Researcher: The target is 7,8-dihydroneopterin aldolase from Armatimonadota: MAIVFVKGLRAFGRHGVTEQERVAGCDLVVDLELLTPDESASTDEIEHTADYGVAARIAQEVIEGTSAATVEWLAGEIGRRVLSQMPQVQQATVSVAKPTPPLPYDLDCVGATVRTAR

The starting design is a 93-residue minibinder: DELKEEIELWLKFKNGDKLGLIINKKDKKAVLYIKTADGEIQAVEVELEKDGNKPVKKVKAKLKISDDMKEIVKKLAESDDSSFSAFYKILLN

Modelled complex:
């Protein structure tokens, strides 16, 4: 078993619980970790390069193409689509972070992580 | 067949501290945790009400948080724009 990851993927979307937040939109940061059966040495170049690229495109499509109230829904939807479209993936751990929450405090960011597994 | 999902909601403070809530709706349990920037972790398991979105009111365990974090958590607990504001109140006991 091996982990394929994408870290720091930035995508813009119109998400949030308030209309003002949805109208303004925001950049979100996505991290992906995909558990796959054989990354290490057996089929090392061809399919694994495509795997992280496919997963990154799925994440971007969800963020740009939907309007969700919560970041946990986004993280869950990305994970479900990854498992649906990439049968070799056994588990997807998806983090979606909102780096500028509309709060006047010393928060760096807020987010959700959803682990989706077969 | 059916996918298994585990959900974690989290806040990251600029000083590196993290507050997190791991939700298991199937078991009607959640784990509320604090991870300090130096790696120390405090956690408490809480039971959820039937809809899986609120803690039962008899949570007695307290997590020790800094005075700076407590001020931020107090204001977040008074806000109604978060799906887990009821969980912030546990930190203020």
């Amino acid at each position: 078993m091996a982990i394929v990851f994408v870290k720091g993927l930035r995508a813009f979307g119109r998400h949030g619980v308030t209309e003002q937040e949805r109208v303004a939109g925001c950049d979100l940061v996505v991290d992906l970790e995909l558990l796959t059966p054989d990354e290490s040495a057996s089929t090392d170049e061809i399919e694994h390069t495509a795997d992280y690229g496919v997963a990154a495109r799925i994440a971007q499509e969800v963020i740009e193409g939907t309007s969700a109230a919560t970041v946990e829904w986004l993280a869950g939807e990305i994970g479900r689509r990854v498992l649906s479209q990439m049968p070799q993936v056994q588990q997807a751990t998806v983090s979606v972070a909102k780096p500028t929450p509309p709060l006047p405090y010393d928060l760096d960011c807020v987010g959700a992580t959803v682990r989706t597994a077969r | 067949d059916e996918l298994k999902e585990e959900i974690e909601l989290w806040l990251k403070f600029k000083n590196g501290d993290k507050l997190g809530l791991i939700i298991n709706k199937k078991d009607k349990k959640a784990v509320l945790y604090i991870k300090t920037a130096d790696g120390e972790i405090q956690a408490v398991e809480v039971e959820l009400e039937k809809d899986g979105n609120k803690p039962v009111k008899k949570v007695k365990a307290k997590l020790k948080i800094s005075d700076d974090m407590k001020e931020i958590v107090k204001k977040l607990a008074e806000s109604d724009d978060s799906s887990f504001s009821a969980f912030y109140k546990i930190l203020l006991n």

How does it sit?

Modeller: All structures and binding effects here are computed, not measured. The binder's first strand pairs with a target strand, its backbone hydrogen bonds running from target A117 to D106. Binder W10 lies against target A97 and C109 through A112, while binder E5 and E6 form salt bridges with target R80 and R115. From the binder's first helix, I72 and K75 meet target Y105. Each trial is compared with the reference, the best design so far.

Researcher: What do the binder substitutions K75D, D80V and S82P do?

Modeller: Predicted binding is essentially unchanged. Binder D75 adds a hydrogen bond to target Y105, and the new valine and proline reach target P101 and V17. These added contacts bring no clear benefit, so the starting design remains the reference.

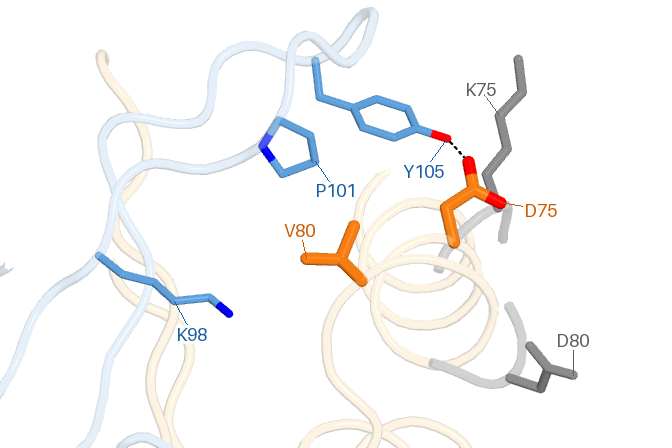
K75D and D80V near target K98, P101 and Y105, with old side chains gray, new ones orange and target residues blue. In every panel, a dashed line is a polar contact in that particular model; the text counts only contacts that most of the models share.

Researcher: And K4R, I7M and K14Q?

Modeller: Predicted binding stays about level. Binder positions 4 and 14 keep their backbone pairing with target A117 and D106, which needs no particular side chain. The methionine keeps target V114 and also reaches E72.

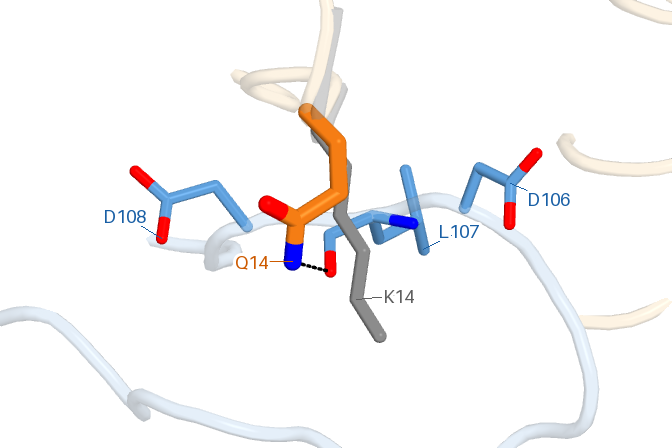
K14Q beside target D106, L107 and D108.

Researcher: What about E6D, L11E and K14Q?

Modeller: Predicted binding is greatly reduced, and the binder has no reliable placement. K14Q was tolerated earlier, so suspicion falls on shortening the acid that reached target R115, or putting a charge where leucine met hydrophobic target V110.

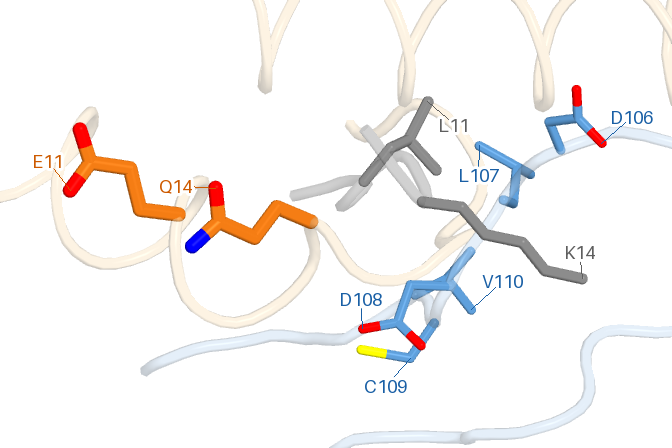
K14Q and L11E, overlaid on the earlier pose, along target D106 to V110.

Researcher: How do E6R, F13Y and K14F fare?

Modeller: This is a far poorer predicted binder, with no dependable pose. Arginine may repel target R115, the former salt-bridge partner, but the altered side chains near target L107 could also contribute.

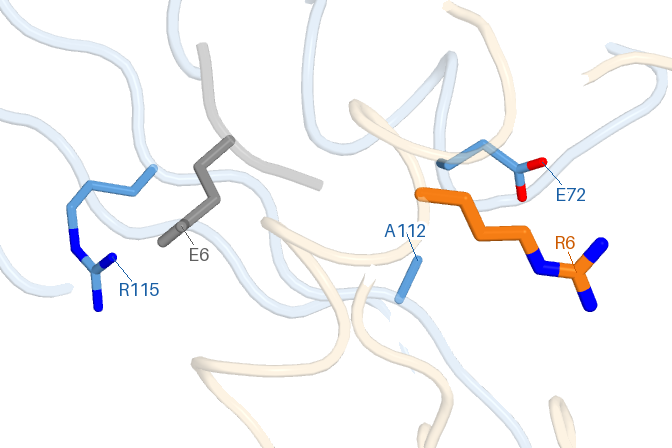
E6R, overlaid on the earlier pose, with target E72, A112 and R115.

Researcher: What happens with W10F, K12H and K75D?

Modeller: There is little change in predicted binding. The smaller ring gives up target A97, C109 and a hydrogen bond to T113, but still covers target V110 to A112. Histidine preserves the backbone pairing, and aspartate hydrogen-bonds to target Y105.

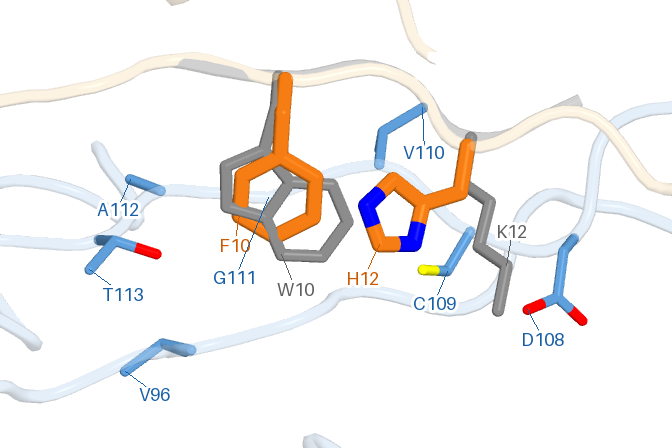
W10F and K12H along target D108 to T113.

Researcher: And E5K, E8Y and W10R?

Modeller: Predicted binding is sharply reduced, leaving the pose uncertain. Lysine reverses the charge facing target R80, arginine replaces a ring on a largely nonpolar patch, and tyrosine removes an acid opposite target T113. Any of these could be responsible.

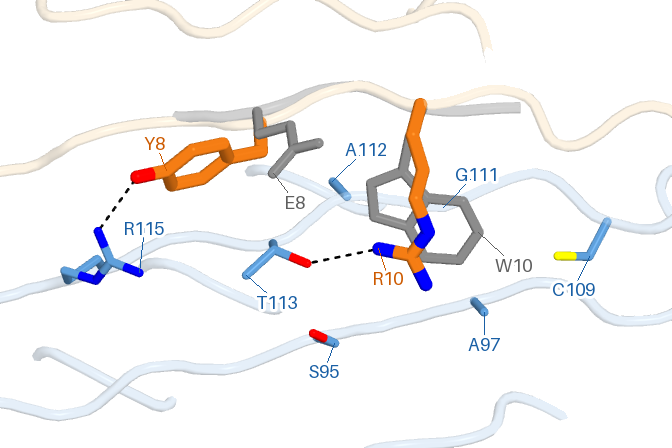
W10R and E8Y with target A97, G111, T113 and R115.

Researcher: What comes of K4R, L11Y and K75R?

Modeller: Predicted binding is about the same. Tyrosine keeps the leucine's contact with target V110 and adds L107, so a ring seems acceptable there. Binder R75 only grazes target L103 and Y105.

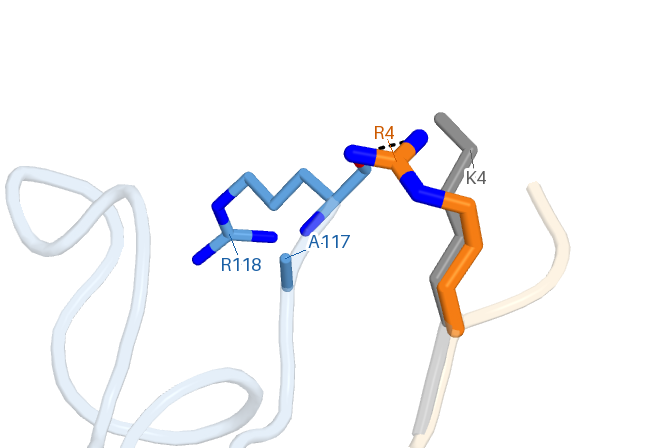
K4R beside target A117 and R118.

Researcher: How about W10F, K12H and I72T?

Modeller: This trial leaves predicted binding effectively unchanged. The strand pairing survives, and threonine touches target L107 as well as Y105, the isoleucine's partner.

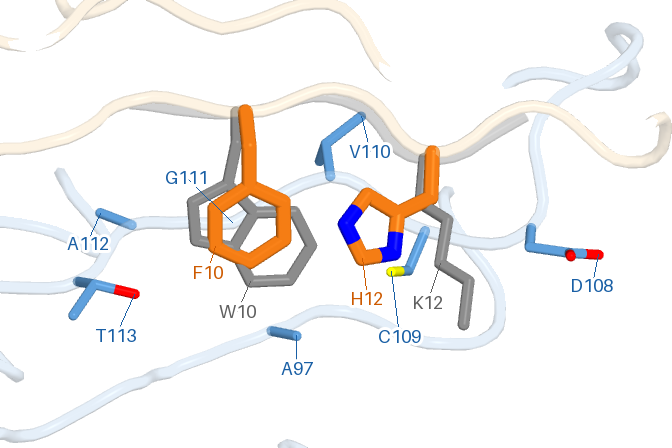
W10F and K12H with target A97 and D108 to T113.

Researcher: And K4R, E5N and K12L?

Modeller: Predicted binding holds steady. Asparagine trades the salt bridge with target R80 for a hydrogen bond to target T116, suggesting that bridge is dispensable. Leucine keeps the lysine's backbone bonds to target D108 and C109.

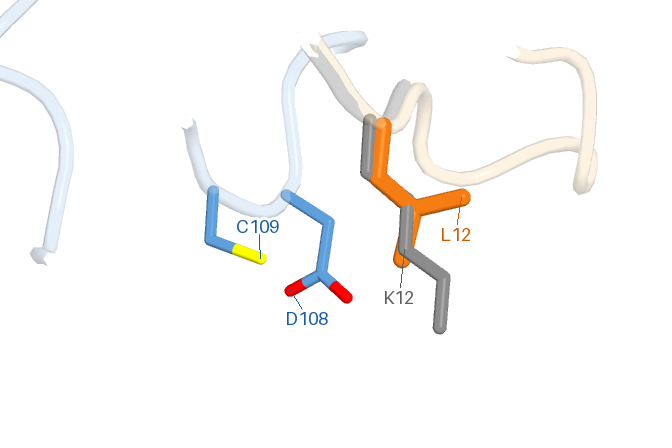
K12L beside target D108 and C109.

Researcher: What do W10F, K75D and S79K give?

Modeller: Predicted binding is improved, and this becomes the reference. Binder K79 rests against target L103, where serine had no steady contact; lysine's long hydrocarbon stem can suit a leucine neighbour. Binder D75 hydrogen-bonds to target Y105, F10 stays over target G111, and binder L76 and F84 gain contacts. W10F and K75D were neutral alongside K12H, which points toward S79K without isolating it.

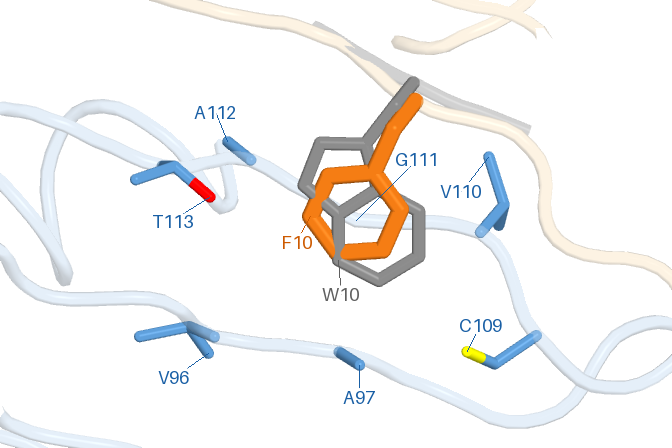
W10F with target A97 and C109 to T113.

Researcher: On that reference, what about E6D, K12Y and D81L?

Modeller: It is a poorer predicted binder. The shorter binder D6 keeps its backbone pairing but loses the salt bridge to target R115, a plausible cost. Tyrosine preserves the lysine's contacts, while leucine loses the aspartate's faint contact with target T18 and E21.

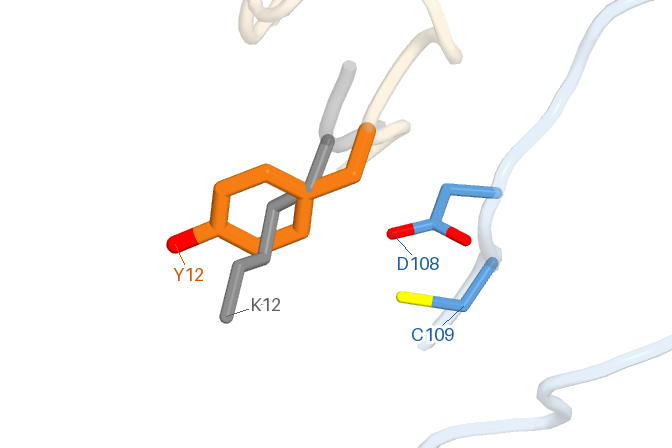
K12Y beside target D108 and C109.

Researcher: And E8M, K12E and F84M?

Modeller: Predicted binding is much reduced, although the substituted strand positions stay paired. Binder E12 puts a negative charge near target D108. In the second helix, methionine loses the phenylalanine's hold on target V71, K98, V110 and G111. Both repulsion and lost packing may matter.

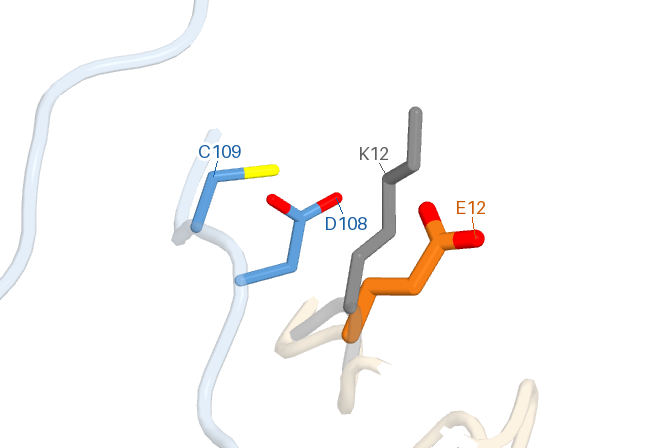
K12E beside target D108 and C109.

Researcher: What follows from I7V, E8A and S82D?

Modeller: The result is a far poorer predicted binder. Valine still meets target V114, and alanine still pairs with target T113. Binder position 82 loses only glancing contacts, and binder D75 no longer lies against target Y105. These changes do not readily explain so large a drop.

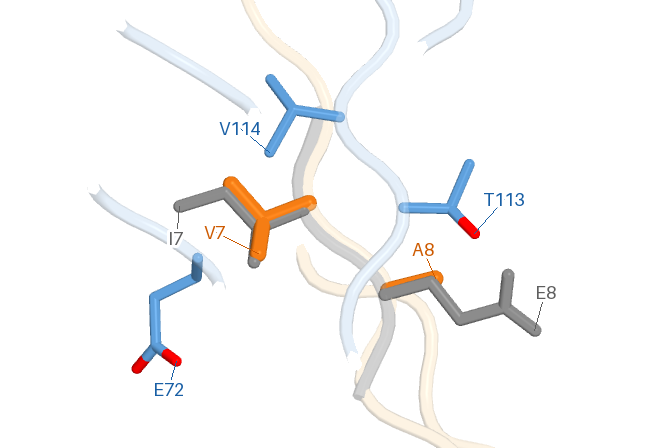
E8A and I7V with target E72, T113 and V114.

Researcher: How do I7T, P55L and D80V fare?

Modeller: They make a better predicted binder, and all are carried forward. Binder V80 gives up the aspartate's salt bridge to target K98, but its backbone hydrogen-bonds to target V17 and K98, and it nestles against target P101 and L103, a surface suited to a nonpolar side chain. Threonine keeps target V114 and adds E72, which also gains a salt bridge from binder K25. Binder L55 makes no steady contact. D80V appeared in a neutral trial too, so its value may depend on its surroundings.

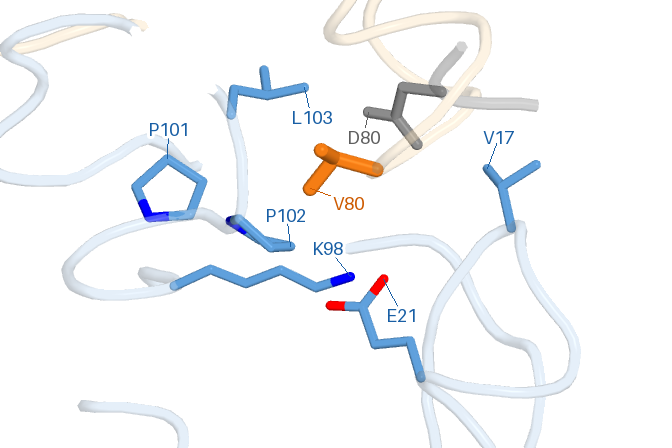
D80V, with the old binder overlaid on the new pose, near target V17, K98, P101 and L103.

Researcher: What about K12H, K58V and A61S?

Modeller: Predicted binding scarcely moves, and the reference stays. Histidine keeps the contacts with target D108 and C109, and the two loop positions have no steady target contact before or after.

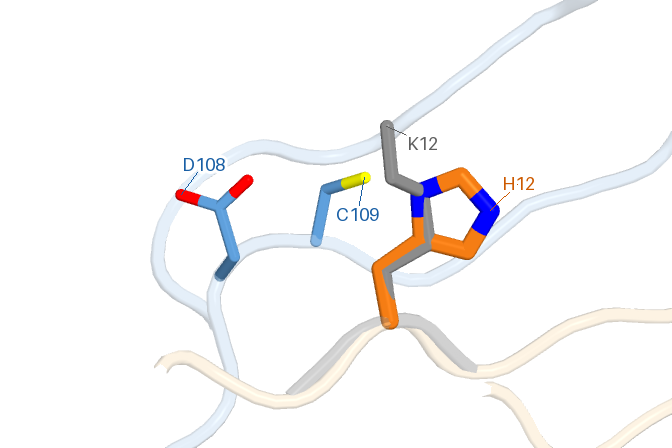
K12H beside target D108 and C109.

Researcher: And K4Y, A77S and D81T?

Modeller: Predicted binding is reduced. In this reference, binder D81 forms a salt bridge with target K98 and hydrogen-bonds to the backbone of target V71. Threonine does neither, which may explain the loss. Serine also drops a light touch on target V17, while tyrosine adds packing against target A117.

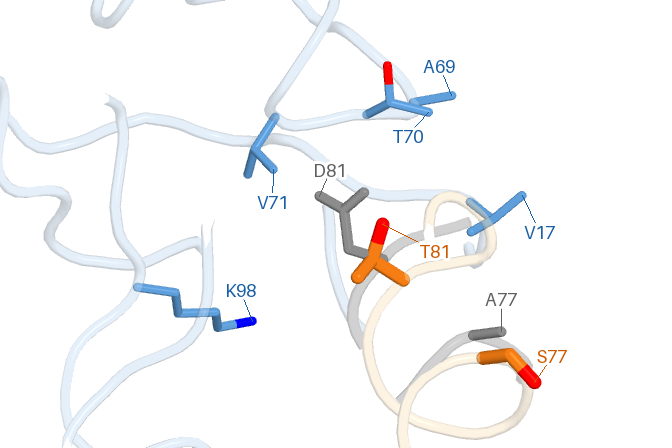
D81T and A77S near target V17, T70, V71 and K98.

Researcher: What happens with F10W, D75K and K79S?

Modeller: Restoring these starting residues greatly reduces predicted binding. Tryptophan regains its broader footprint and its hydrogen bond to target T113, but binder positions 75, 76 and 79 all lose target L103. That suggests the helix's grip on this loop counts for more than the larger ring.

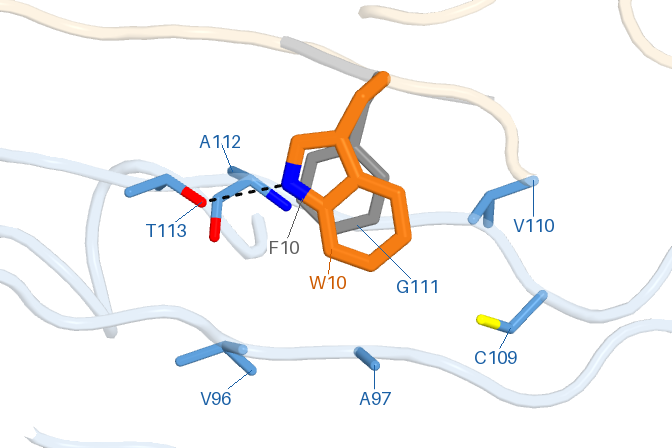
F10W with target A97 and C109 to T113.

Researcher: And F10V, I72M and S83T?

Modeller: This is a much poorer predicted binder. Valine keeps the backbone pairing but seems too small to cover target V110 to A112. Methionine loses target L107, and threonine exchanges the serine's hydrogen bonds to target T70 and E72 for contact with V71. Their shares cannot be separated.

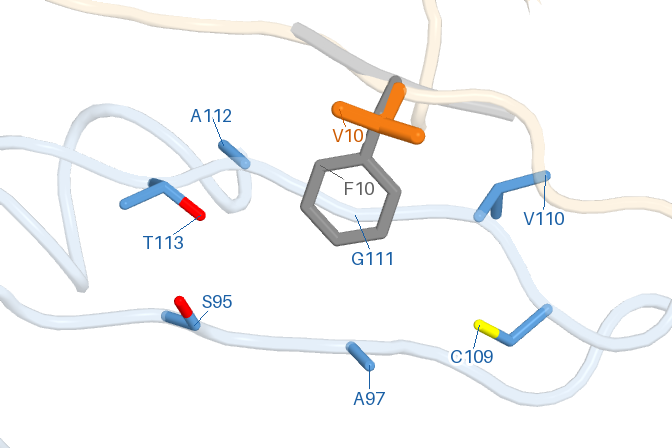
F10V with target A97 and C109 to T113.

Researcher: Which design is best overall?

Modeller: The one carrying I7T, W10F, P55L, K75D, S79K and D80V is a far better predicted binder than the start, with a confidently modelled interface: DELKEETELFLKFKNGDKLGLIINKKDKKAVLYIKTADGEIQAVEVELEKDGNKLVKKVKAKLKISDDMKEIVKDLAEKVDSSFSAFYKILLN

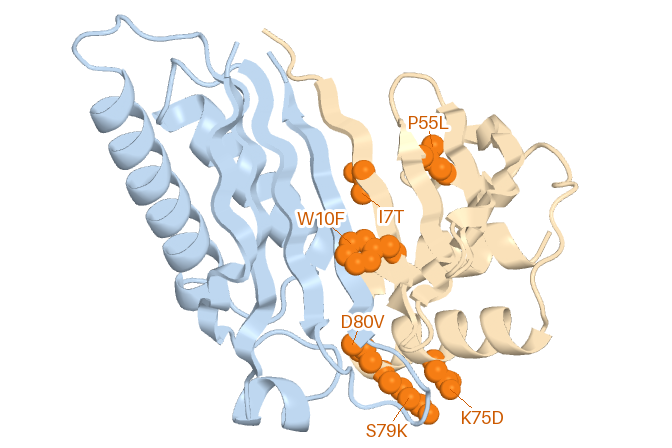
The final complex, with the target pale blue, the binder pale orange and side chains that differ from the start as orange spheres.

Researcher: What does this target want from a binder?

Modeller: The predictions favor a strand paired along target D106 to A117, supported by helices that engage the nearby loops. Because substitutions came in groups, individual preferences are inferences. On the binder strand, they favor glutamate at 6 for target R115, an aromatic ring at 10, and hydrophobic or aromatic side chains at 11 and 13 for target V110 and L107. Binder positions 4 and 12 allow some variety.

Beyond the strand, they favor binder D75, K79 and V80 against the target's P101 to Y105 loop, an acid at binder 81 for target K98, serine at binder 83 for target T70, and phenylalanine at binder 84 over target V110 and G111. They disfavor a charge at binder 10 or 11, an acid facing target D108, and shortening or reversing the charge of binder E6. Binder E8 also seems worth keeping: every trial that replaces it has much poorer predicted binding, though its contacts do not show why.